The starting design is a helical minibinder of 94 residues, modelled against a YCII-related domain-containing protein from Gammaproteobacteria.

Target: MKYMLLIYNNPEQQPAYGTPEFETMMAGFFAANEKMKSDGVLVDGESLKEPQTATSVRIKAGKTETMDGPFAETREYLGGYYVVDVPDEESAIKYAEMIPSATFGTIEVRAMMDYNPAG

Starting design: SKKEEEKEELIEEFYEKMEILGKLMRIPFNFYEKMKKTESKMTEKEFRDLLKVVLRILKRLEKNANKGNGIKLSEEELKVIREIIEVIEKLLKL

Modelled complex:
């Protein structure tokens, strides 16, 4: 079953460059990625540009509205994602725990819809 | 100066190759953006410390790659890792 691991970063908790915390964070991203690859569960992973580069779009009363910035205004903002193919949510959570943003932000674990024609 | 020009070219190459590596490895954290965003605010010591951290991580990855129960890396990933190591080593000599 595929799960999306949505990576939300807290800019106030990001380690500063040159600190042991930064080294741990960087090594942690490499380690999590390598574990998922070695286990054969990594389907996809991508990072997003900074939230200030975003444009939000909606239609209201038949008119398109655009707004600078991300739609969700929060202390943590979407920075990237993984897609993993694992047996269950418990397995997906264990991979999410390895991602440094689980410490310096939040990982949202969400099952993806199964569009398999046989099922 | 030519030395300053060479240094700037190596710094740009470092950031570009780090971005390529992140994409190849499917790492969903933009190290390139984070490092570049703080570049103008970093002291030379802080930047050299950043390079040393990256160097340590990449050398460990290269050393352990594709051994028994070690991490699996493609030929392309290893090539980019080695190129970044070389760029860092040149920058640290300047």
């Amino acid at each position: 079953m595929k799960y999306m691991l949505l990576i939300y970063n807290n800019p106030e908790q990001q380690p500063a460059y040159g600190t042991p915390e930064f080294e741990t964070m960087m090594a942690g991203f490499f380690a999590a990625n390598e574990k998922m690859k070695s286990d054969g569960v990594l389907v996809d992973g991508e990072s997003l540009k900074e939230p200030q580069t975003a444009t939000s779009v909606r239609i209201k009363a038949g008119k398109t509205e655009t707004m600078d910035g991300p739609f969700a205004e929060t202390r943590e903002y979407l920075g990237g994602y993984y897609v993993v193919d694992v047996p269950d949510e418990e397995s997906a959570i264990k991979y999410a725990e390895m991602i440094p943003s689980a410490t310096f932000g939040t990982i949202e674990v969400r099952a993806m819809m199964d569009y398999n024609p046989a099922g | 100066s030519k030395k300053e020009e060479e240094k700037e070219e190596l710094i740009e190459e470092f950031y570009e190759k780090m971005e390529i590596l992140g994409k190849l490895m499917r790492i969903p954290f933009n190290f390139y953006e984070k490092m570049k965003k703080t570049e103008s605010k970093m002291t030379e010591k802080e930047f050299r410390d950043l390079l040393k951290v990256v160097l340590r991580i990449l050398k460990r990855l290269e050393k352990n790659a594709n051994k028994g129960n070690g991490i699996k890396l493609s030929e392309e990933e290893l090539k980019v890792i080695r190129e970044i190591i070389e760029v860092i080593e040149k920058l640290l000599k300047l």

The loop between the binder's first two helices lies against the target's strands and the target's F29, F30 and N33. Binder helix 2 runs past target Y17, while helix 3 covers the target helix carrying F22, M26 and F30. All structures and outcomes here are computed, and none comes from an assay. Each design swaps binder residues in the template, the best sequence so far, beginning with this one.

## Design 1

The swaps are I27→K, E33→N and L58→Y. I27 rests on target F29, F30 and N33, while E33 and L58 only graze the target. Predicted binding drops sharply, and no reliable pose emerges. A charge against two aromatic rings may be costly, though the other swaps could share the blame.

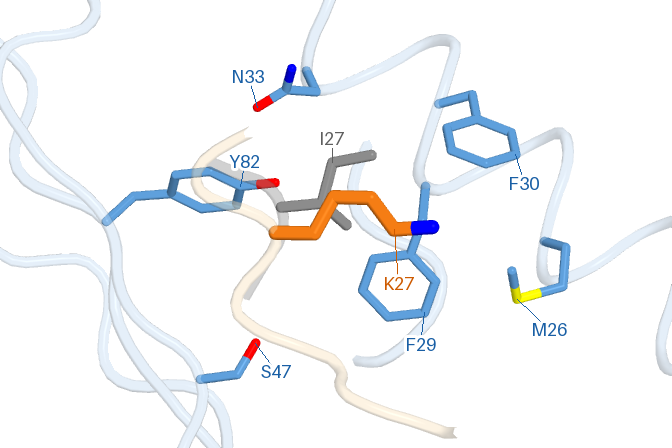
I27→K near target F29, F30 and N33, with the old side chain gray, the new one orange and target residues blue. Only one of the repeated predictions is pictured each time, with dashes for its possible hydrogen bonds; some don't hold up in repeat predictions, and the text doesn't count them.

## Design 2

L21 brushes target F30; M25 packs against it and makes a backbone hydrogen bond to target N33. With L21→M and M25→I, the modelled association deteriorates. M21 reaches that ring, but I25 loses both contacts, perhaps because a branched side chain fits less well than flexible methionine.

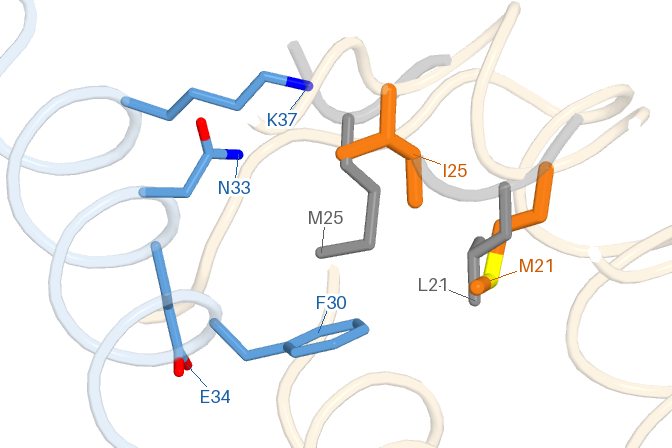
M25→I and L21→M beside target F30, N33, E34 and K37.

## Design 3

I27→T and F29→Y alter two loop residues that both touch target F29. Computed binding strength is lower than the template's. Y29 adds a hydrogen bond to target Q14, but T27 no longer reaches target F29. The new bond may not repay the lost nonpolar packing.

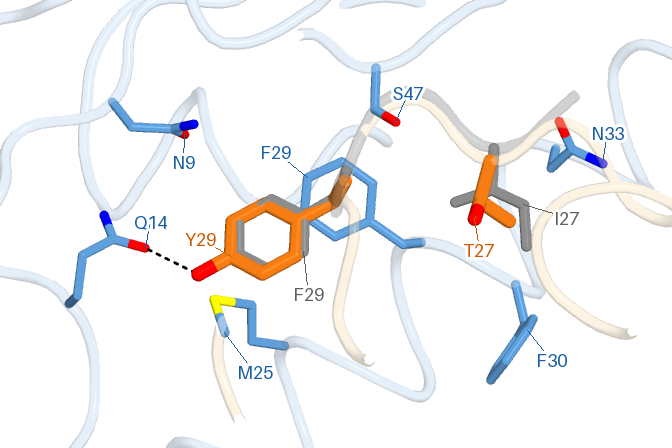
F29→Y and I27→T with target Q14, F29, F30 and N33.

## Design 4

L21→A shortens a marginal contact with target F30, and P28→V replaces a proline nestled among target I7, E46, G80, Y81 and Y82. Binding falls steeply, per the model, leaving no dependable pose. Proline restricts the backbone, so its removal may loosen the loop as well as spoil the fit.

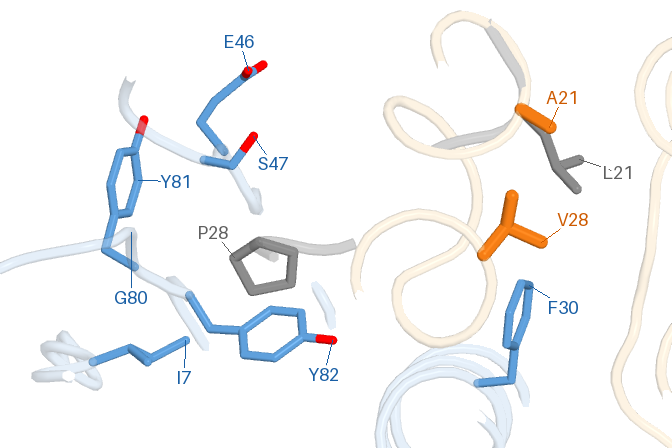
P28→V and L21→A, laid onto the template's pose, with target I7, F30, Y81 and Y82.

## Design 5

K34 and E77 form salt bridges with target E50 and K37 respectively, and L61 lies on target F30. With K34→R, L61→F and E77→D, the predicted association weakens. R34 and F61 add contacts, but the shorter D77 hardly reaches its lysine partner. Losing that bridge may outweigh the gains.

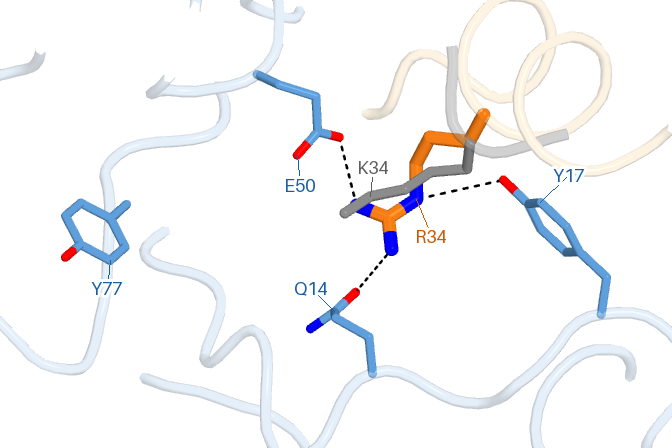
K34→R among target Q14, Y17 and E50.

## Design 6

M35→V changes a residue on target Y17, and I57→P one on target M26, A27 and F30. Modelled binding is weaker than the template's. V35 loses a backbone hydrogen bond to target Y17, and P57 leaves target M26. Proline probably also strains helix 3, since it cannot donate a backbone hydrogen bond.

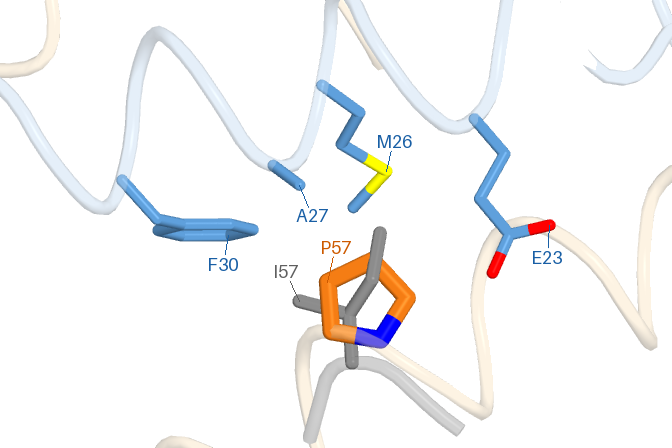
I57→P opposite target E23, M26, A27 and F30.

## Design 7

P28→K and F29→H replace the proline on the target's strands and the ring on target M25 and F29. Predicted binding drops heavily, and the model cannot place the binder with confidence. Both newcomers are more polar, which probably suits this largely nonpolar patch poorly.

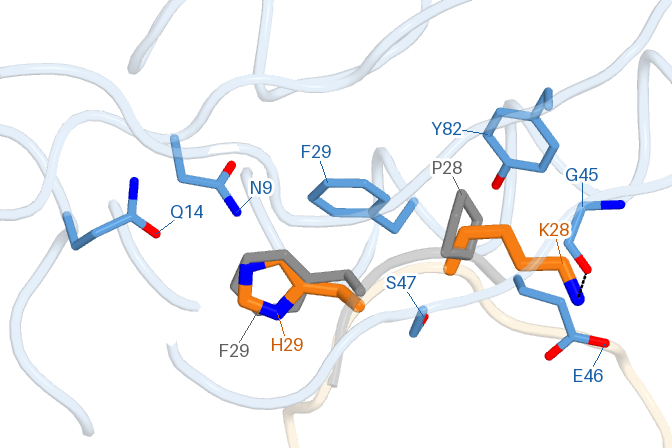
P28→K and F29→H near target F29, E46, S47 and Y82.

## Design 8

M35 lies on target Y17, while D49 has no lasting target contact. With M35→F and D49→E, the computed association improves, and this becomes the template. F35 packs against target F22 and M26, whereas E49 only skims target E23. The ring's fit into that hydrophobic surface is the likelier cause.

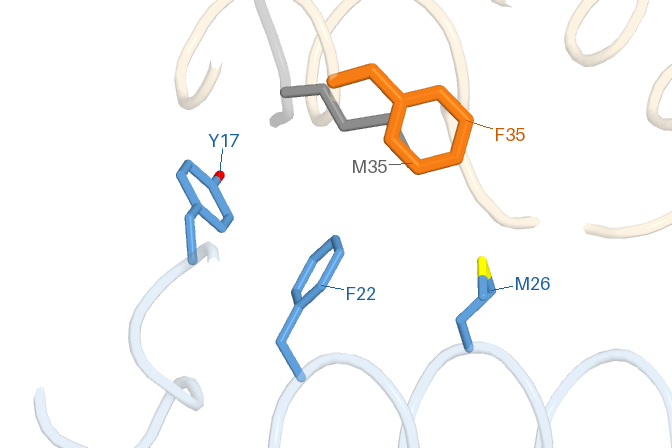
M35→F with target Y17, F22 and M26.

## Design 9

P28→T alters the residue on target I7, F29, E46, S47 and Y82, and E49→D restores aspartate at the fringe. Predicted binding strength is far below the template's. T28 hydrogen-bonds to target Y82 but leaves target F29 and S47. Position 49 remains marginal, so the missing proline probably explains the loss.

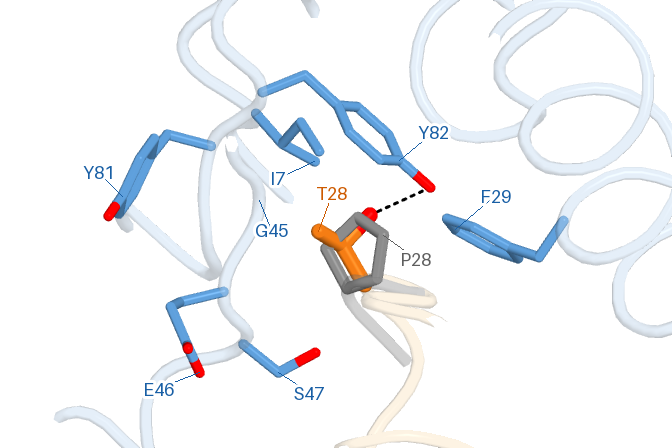
P28→T among target I7, G45, E46 and Y82.

## Design 10

The swaps are R26→K and I71→V. R26 forms salt bridges with target D44 and E46, and I71 touches target E34 and K37. Binding rises, per the model, and both swaps carry forward. K26 trades the bridges for hydrogen bonds to target N33 and the backbone of target V43, while V71 keeps only target K37. Lysine may fit this strand edge better, though its effect is not isolated.

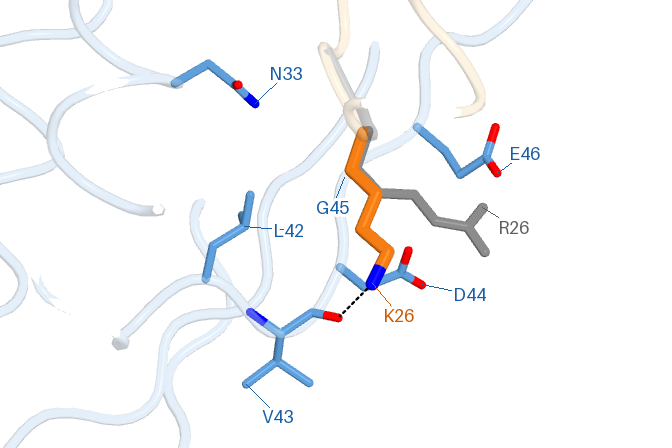
R26→K beside target N33, V43, D44 and E46.

## Design 11

F29 now touches target F22, M25, M26 and F29, while L58 grazes target F30. With F29→L and L58→F, the predicted association deteriorates badly. L29 touches only target F29 and F30, suggesting that leucine cannot fill the ring's space. F58 packs on target F30, but its bulk might also crowd the binder's helices.

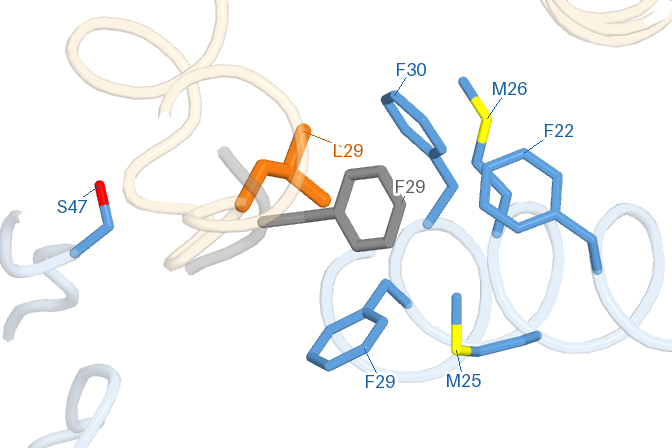
F29→L with target F22, M25, M26, F29 and F30.

## Design 12

I27→M changes the residue on target F29, F30 and N33, while K34→T and T38→A shorten two residues on target Y17. Computed binding is stronger than the template's, so all three are kept. M27 and A38 retain their partners, T34 meets target F22, and binder K37 regains its salt bridge with target E50. Smaller side chains may let helix 2 settle better, but no single swap can be credited.

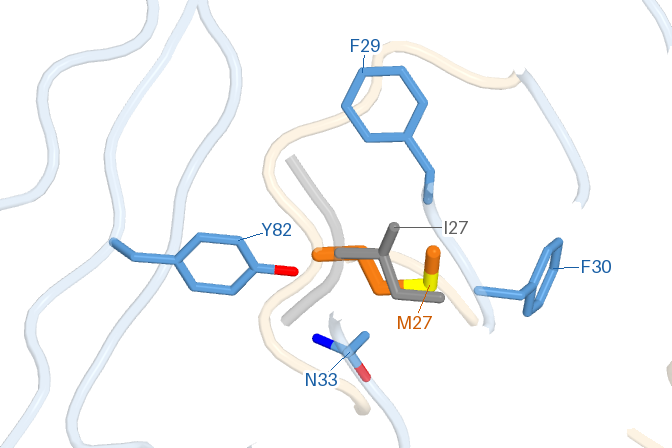
I27→M against target F29, F30, N33 and Y82.

## Design 13

K41→L and E46→D change residues touching target Y17 and G18 respectively. Modelled binding holds steady, and the template stays. L41 still packs on the tyrosine, while D46 loses its contact. Neither the lysine's charge nor the glutamate's reach appears essential.

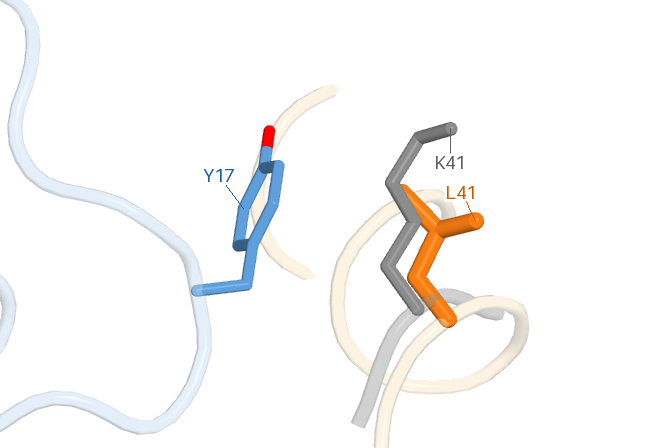
K41→L beside target Y17.

## Design 14

K26 hydrogen-bonds to the backbone of target V43, and F35 sits on target M26. With K26→R and F35→Y, the predicted association weakens. R26 recovers its salt bridges but loses that hydrogen bond, consistent with a preference for lysine. Y35 still touches target M26, though its hydroxyl may be unwelcome there.

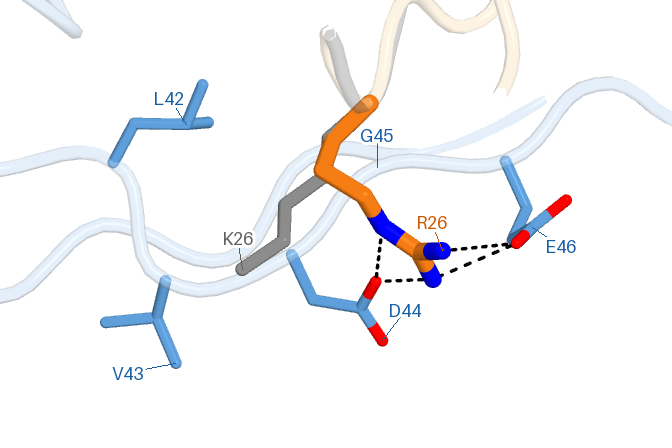
K26→R along target V43, D44, G45 and E46.

## Design 15

K37→R alters a residue on target Y17 and E50, and V53→G removes a side chain from target E23 and M26. Computed binding strength is level with the template, which is retained. R37 preserves both contacts, while G53 gives up nearly all its packing. The contacts do not explain why this costs so little.

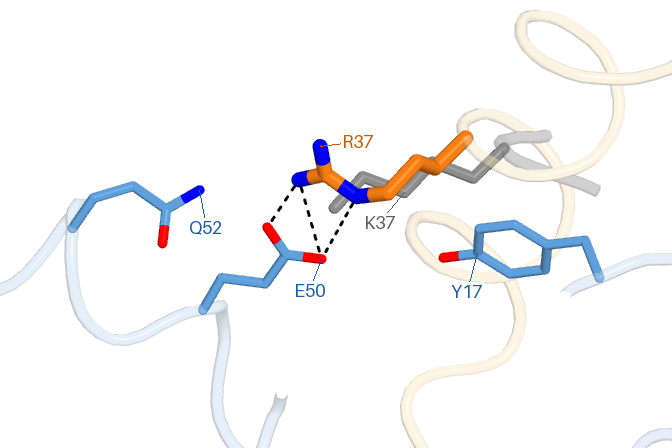
K37→R with target Y17, E50 and Q52.

## Design 16

The swaps are K37→L, E46→A and L61→M. K37 touches target Y17 and E50, E46 meets target G18, and L61 covers target F30 and E34. Binding is about the same, per the model, and the template stands. M61 keeps its partners, A46 loses contact, and L37 holds only the tyrosine, suggesting that the salt bridge is dispensable.

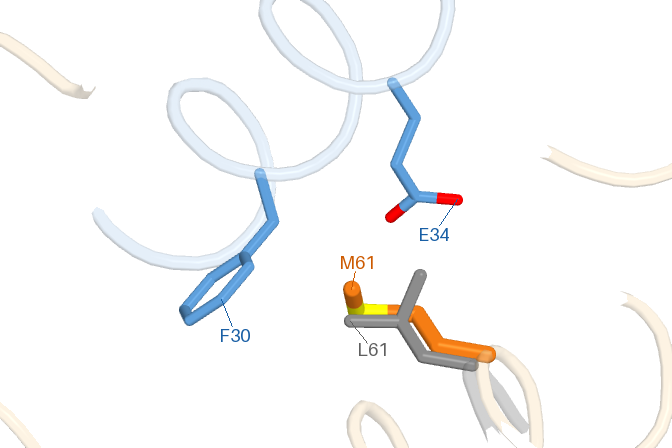
L61→M against target F30 and E34.

## What the target favors

The best sequence is design 12, carrying R26→K, I27→M, K34→T, M35→F, T38→A, D49→E and I71→V. Its predicted binding is far better than the start's, with a confidently modelled interface.

Final design: SKKEEEKEELIEEFYEKMEILGKLMKMPFNFYETFKKAESKMTEKEFRELLKVVLRILKRLEKNANKGNGVKLSEEELKVIREIIEVIEKLLKL

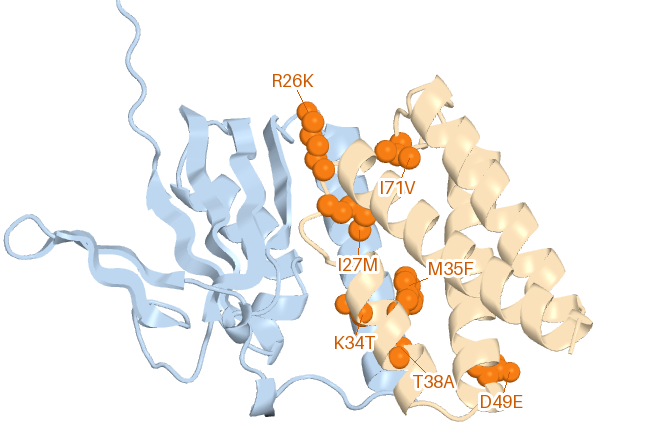
The final complex, with the target pale blue, the binder pale orange and side chains that differ from the start as orange spheres.

Because swaps always come in groups, preferences at single positions are inferences. The predictions favor a binder anchored by its first loop: proline at 28 against target I7, Y81 and Y82, phenylalanine at 29 against target F29, and methionine or isoleucine at 27 against target F29 and F30. Just before these, they favor methionine at 25 and lysine at 26, the latter reaching the backbone of target V43.

Along the binder's helices, the predictions favor phenylalanine at 35 on target M26, small residues at 34 and 38, and an aliphatic side chain at 57 near target F30. Glutamate at 77 appears worth keeping for its reach to target K37. Binder positions 37, 41, 46 and 53 tolerate change.

The predictions argue against replacing P28, making binder positions 27 or 29 more polar, or putting proline into helix 3, and possibly against an aromatic ring at 58. An added hydrogen bond or salt bridge is no guarantee of better predicted binding on this largely hydrophobic site.